# Improving a minibinder against an orphan protein

The target is an orphan protein, or possibly one domain of it.

Target sequence: MRTKFFLLAVALCWVGSLAAHQLKSGVTTILFNERTGNIEIMHRFVLHDAEHAVGELFNKKQADIHTDEETRALFAAYVLEAFALQTADGQPLTLESVGYQVEGRDFWVYQEVAMPTALNGLRVKQKALQELWTEQQNLVNIERDDQVQSLQFNAQDDWLSVSF

Starting binder sequence: KEIIEFDDEDLDATFYFIFEDDGDVNVIVVDDDDGEVSLYHFDNGLPPPDIFERAQFYYRFLRRR

Every statement about binding rests on a predicted interface, with structures and outcomes alike computed rather than measured.

## Trial 1

Mutating Ser38 to Thr and Tyr40 to Phe, both on the binder's fourth strand, decreased predicted affinity. Ser38 had only grazed the target, whereas Tyr40 had lain against target Gln101 and hydrogen-bonded to it. The variant could not be placed reliably, and neither mutation could be blamed alone.

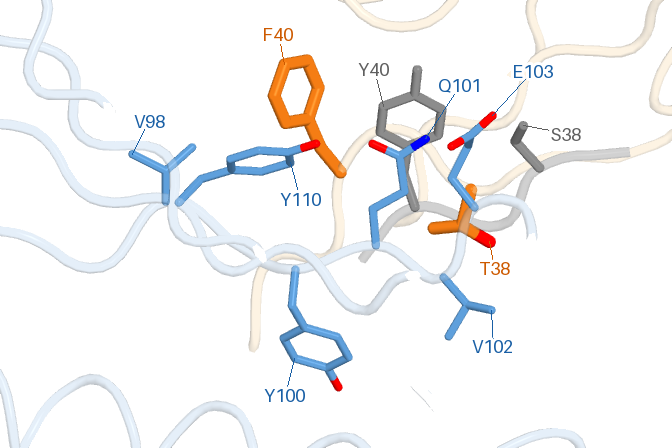
Ser38 to Thr and Tyr40 to Phe are overlaid on the earlier pose near target Gln101 and Tyr110, with old side chains gray, new ones orange and target residues blue. Only one of the repeated predictions is pictured each time, with dashes for its possible hydrogen bonds; only those that persist from model to model count as bonds in the text.

## Trial 2

Binder Asp43 to Asn and Glu53 to Asp were together disfavored by the calculation. Loop residue Asp43 had hydrogen-bonded to target Ser97 and the backbone of target Val98, while helical Glu53 had brushed target Arg35. With the new pose uncertain, contacts could not explain the loss.

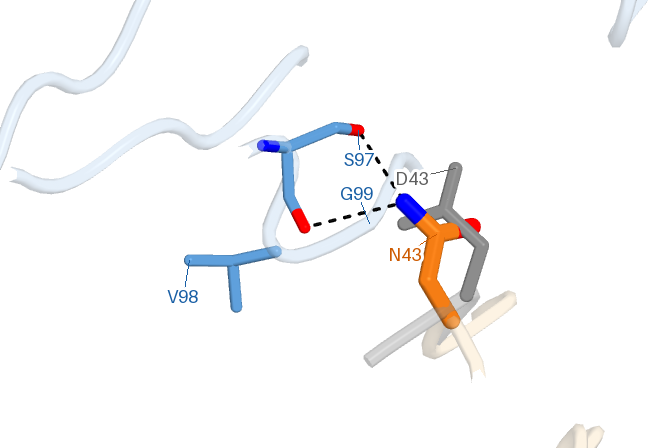
Asp43 to Asn is shown beside target Ser97, Val98 and Gly99.

## Trial 3

With binder Ser38 to Thr, Asp43 to Asn and Leu46 to Ile, predicted binding was weaker. Leu46, in a loop, had made no lasting target contact, and the variant had no dependable pose to interpret. The starting design remained the incumbent.

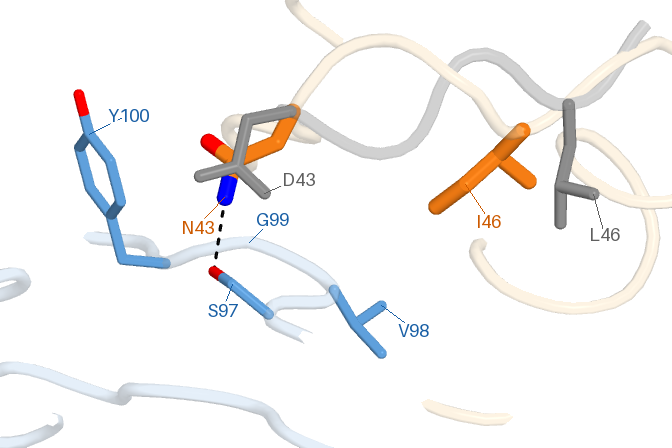
Asp43 to Asn and Leu46 to Ile appear near target Ser97 through Tyr100.

## Trial 4

Arg54 to Lys and Leu62 to Gln, both in the binder's helix, increased predicted affinity, and this variant became the incumbent. Lys54 preserved arginine's contact with target Val98 and its salt bridge to target Glu112.

Leu62 had rested against target Glu103 and Trp108. Gln62 kept the tryptophan contact and added hydrogen bonds to target Gln101 and Tyr110, suggesting that an amide suited this partly polar patch. Binder Ser38 also gained a hydrogen bond to target Gln101 and contact with Glu103, and binder Tyr40 met target Tyr110. Neither mutation was tested alone.

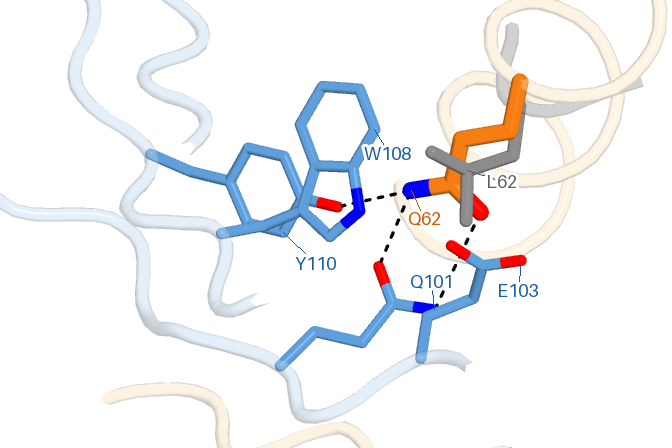
Leu62 to Gln is shown among target Gln101, Glu103, Trp108 and Tyr110.

## Trial 5

Binder Ser38 to Thr, on its own, weakened predicted binding. Serine had hydrogen-bonded to target Gln101 and touched Glu103, but threonine merely leaned against Gln101. Binder Leu39 lost its backbone hydrogen bond to target Val102, and binder Tyr40 its hydrogen bond to Gln101. Threonine's extra methyl group may have disturbed the strand's fit, outweighing gains such as a salt bridge from binder Lys54 to target Glu40.

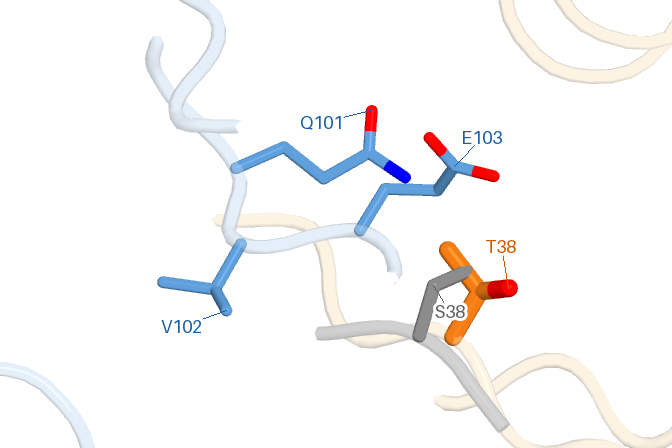
Ser38 to Thr is drawn with target Gln101, Val102 and Glu103.

## Trial 6

Predicted affinity decreased sharply on mutating binder Tyr58 to Phe. This helical tyrosine had nestled against target Met42, Val98 and Tyr110, and the variant could not be positioned with confidence. Only a hydroxyl was removed, and no hydrogen bond to the target had been seen for it, so the contacts left its importance unexplained.

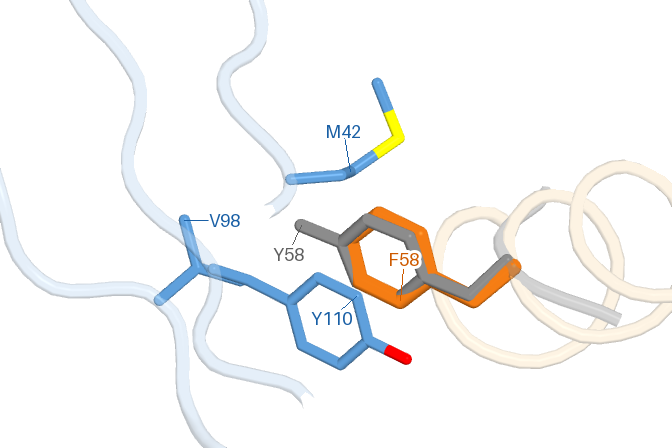
Tyr58 to Phe is shown against target Met42, Val98 and Tyr110.

## Trial 7

Binder Glu53 to Asp left predicted affinity essentially unchanged. Both acids formed a salt bridge with target Arg35, whose flexible side chain presumably accommodated the shorter partner. The incumbent kept Glu53.

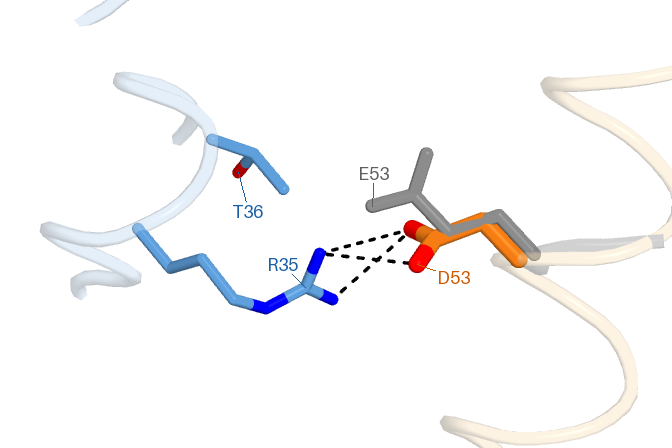
Glu53 to Asp appears beside target Arg35 and Thr36.

## Trial 8

Binder Tyr40 to Phe, on its own, made predicted binding much stronger and was carried forward. The ring still lay against target Gln101 and Tyr110, although the hydrogen bond to Gln101 was gone. Partly burying a hydroxyl can cost more than its hydrogen bond repays, which may have applied here, but the contacts alone did not explain so large a gain.

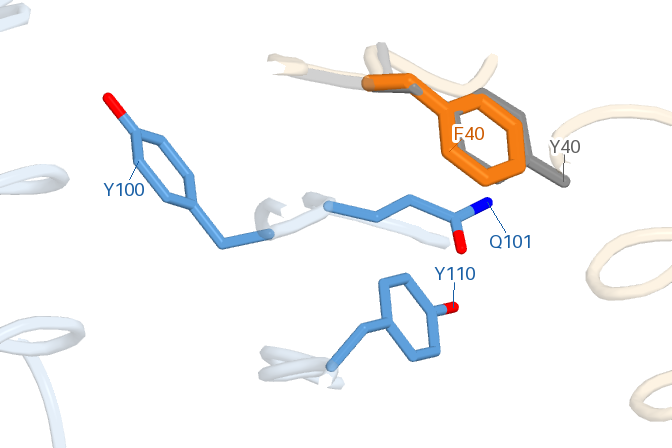
Tyr40 to Phe is drawn with target Tyr100, Gln101 and Tyr110.

## Trial 9

The binder loop mutations Asp43 to Asn and Leu46 to Ile were favored by the calculation, and both joined the incumbent. In the preceding model, both positions had only skimmed the target. Asn43 now hydrogen-bonded to target Ser97, including its backbone, and both touched target Val98 and paired with its backbone. Ile46 also settled against Val98.

The loop seemed better seated, though the credit could not be divided. The same pair had been disfavored in trial 3, on the starting design and alongside Thr38.

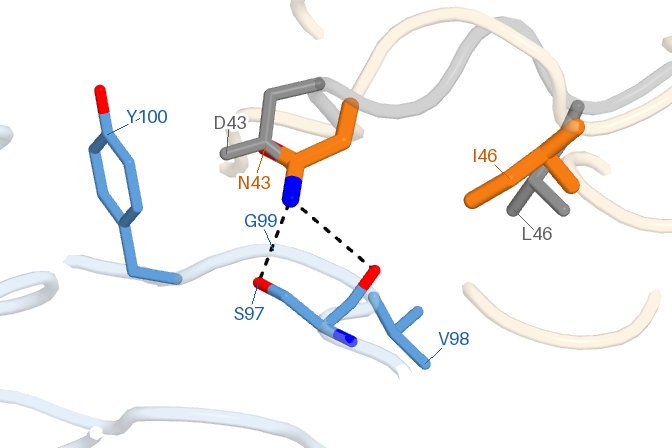
Asp43 to Asn and Leu46 to Ile are shown along target Ser97 through Tyr100.

## Trial 10

Binder Phe42 to Trp and Asn43 to Gln greatly decreased predicted affinity. Phe42, on the fourth strand, had covered target Val98, next to the hydrogen bonds made by Asn43. Both replacements were larger and may have overfilled this spot, but no trustworthy pose emerged to confirm it.

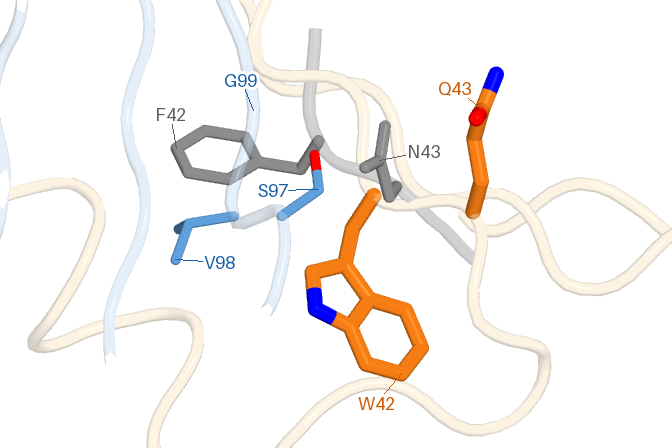
Phe42 to Trp and Asn43 to Gln appear near target Ser97, Val98 and Gly99.

## Trial 11

Glu53 to Pro and Gln62 to Leu, in the binder's helix, were strongly disfavored by the calculation. Neither new residue held a steady target contact, so the salt bridge to target Arg35 and the hydrogen bonds to target Gln101 and Tyr110 disappeared. The binder shifted, bringing its Asp50 to Arg35 and its Phe52 to Tyr110, while its Phe40, Phe42 and Lys54 lost packing contacts. Proline can distort a helix and may have compounded the loss of the amide.

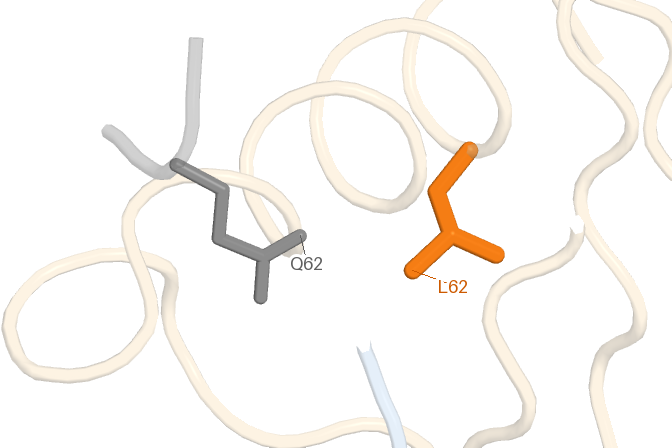
Gln62 to Leu is shown with the old binder laid onto the new pose and no target residue near enough to draw.

## Trial 12

Predicted binding was far weaker with binder Leu39 to Pro, Tyr58 to Ile and Arg64 to Gly. Leu39 had paired with the backbone of target Val102, and proline, lacking an amide hydrogen, is poorly suited to strand pairing. Isoleucine removed the ring that had met target Met42, Val98 and Tyr110, and glycine removed the charge that had bridged to target Glu143. Any of these could have mattered, and the variant's placement was uncertain.

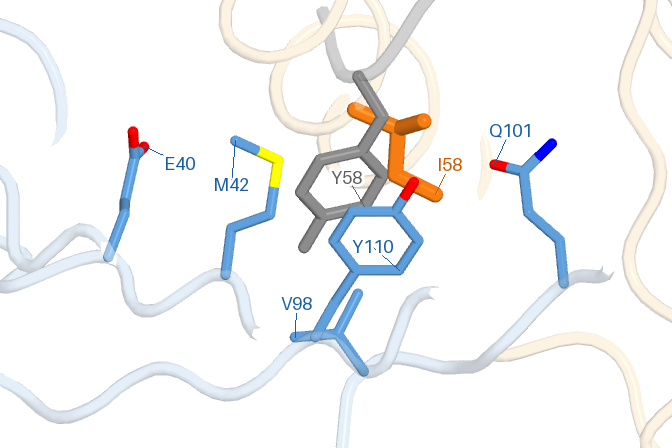
Tyr58 to Ile is drawn near target Met42, Val98 and Tyr110.

## Trial 13

Combining binder Leu39 to Tyr, Phe61 to Arg and Gln62 to Leu caused a large decrease in predicted affinity. Tyr39 lost the backbone pairing with target Val102. Leu62 touched target Glu103 and Trp108 but could not supply glutamine's hydrogen bonds, and binder Ser38 and Asn43 lost hydrogen bonding too. In the helix, Arg61 kept phenylalanine's contact with target Met42, trading target Thr29 and Trp108 for a salt bridge to Glu143. The eroded hydrogen bonding was a plausible cause, though no mutation was isolated.

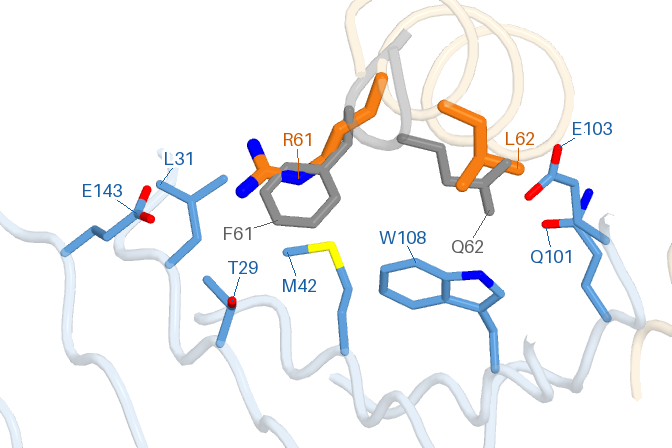
Phe61 to Arg and Gln62 to Leu appear among target Met42, Glu103, Trp108 and Glu143.

## Trial 14

Binder Tyr58 to Leu and Arg65 to His made predicted binding much weaker. Terminal Arg65 had sat near the like charge of target Arg44, so histidine might have eased repulsion. No reliable pose was found, but the result fitted a need for tyrosine against target Met42 and Tyr110, as did the other replacements of Tyr58.

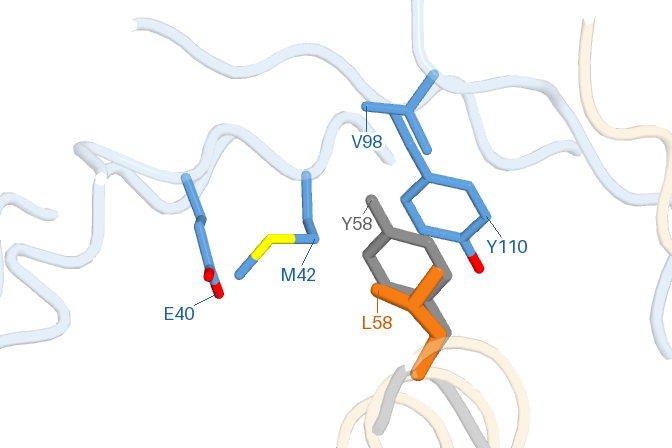
Tyr58 to Leu is shown with target Glu40, Met42, Val98 and Tyr110.

## Trial 15

Binder Ser38 to Thr, now made on the incumbent from trial 9, was heavily disfavored by the calculation. Threonine kept contact with target Glu103 but lost the hydrogen bond to target Gln101. As in trial 5, the branched side chain seemed unable to position its hydroxyl as serine had.

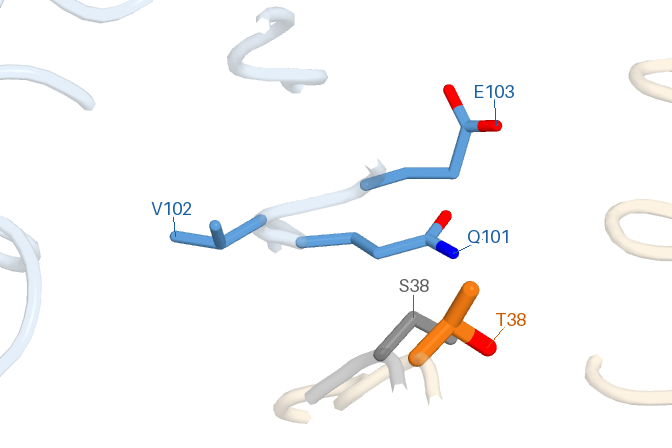
Ser38 to Thr appears beside target Gln101, Val102 and Glu103.

## Trial 16

With binder Asn44 to Ala, Glu53 to Asp and Phe61 to Arg, predicted affinity increased, and all three were kept. Loop position 44 had no stable target contact before or after, and Asp53 retained the salt bridge to target Arg35. Arg61 again gave up target Thr29 and Trp108, stayed against Met42 and bridged to Glu143, while binder Phe57 and Tyr58 lost some packing.

Arginine's aliphatic stem and charged tip may suit a site with a methionine near an acid. It could not take sole credit, however, and it had also been part of the disfavored combination in trial 13.

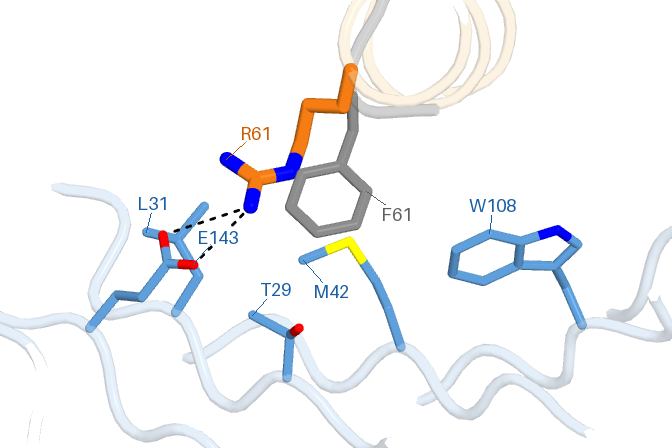
Phe61 to Arg is drawn among target Thr29, Met42, Trp108 and Glu143.

## What the predictions favor

The incumbent after trial 16 was the best design overall, with a confidently modelled interface and far stronger predicted binding than the start.

Final binder sequence: KEIIEFDDEDLDATFYFIFEDDGDVNVIVVDDDDGEVSLFHFNAGIPPPDIFDKAQFYYRRQRRR

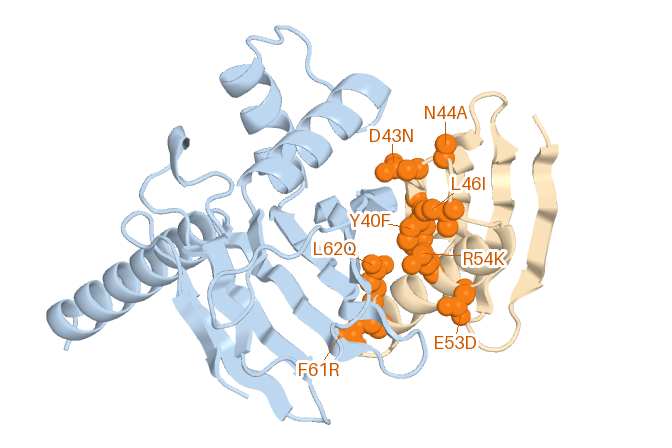
The final complex shows the target in pale blue, the binder in pale orange and side chains that differ from the start as orange spheres.

The predictions favor a binder whose strand and adjoining loop pair with the backbone of target Val102, Tyr100 and Val98, through binder positions 39, 41 and 43. Along that stretch they prefer a small, hydrogen-bonding serine at 38 and phenylalanine over tyrosine at 40. Binder Phe42, Asn43 and Ile46 gather around target Val98, the last two favored as a pair.

On the binder's helix, the favored design has Tyr58 against target Met42 and Tyr110, Phe57 against target Leu31, and an amide at 62 reaching target Gln101 and Tyr110. Complementary charges complete the interface: either acid at 53 for target Arg35, lysine at 54 for target Glu112 and, more tentatively, arginine at 61 for target Glu143.

The clearest things to avoid in the binder are threonine at 38 and replacement of Tyr58. Proline at 39 or 53, tyrosine at 39, larger residues at 42 and 43, and a return to leucine at 62 were also disfavored, though only in combinations.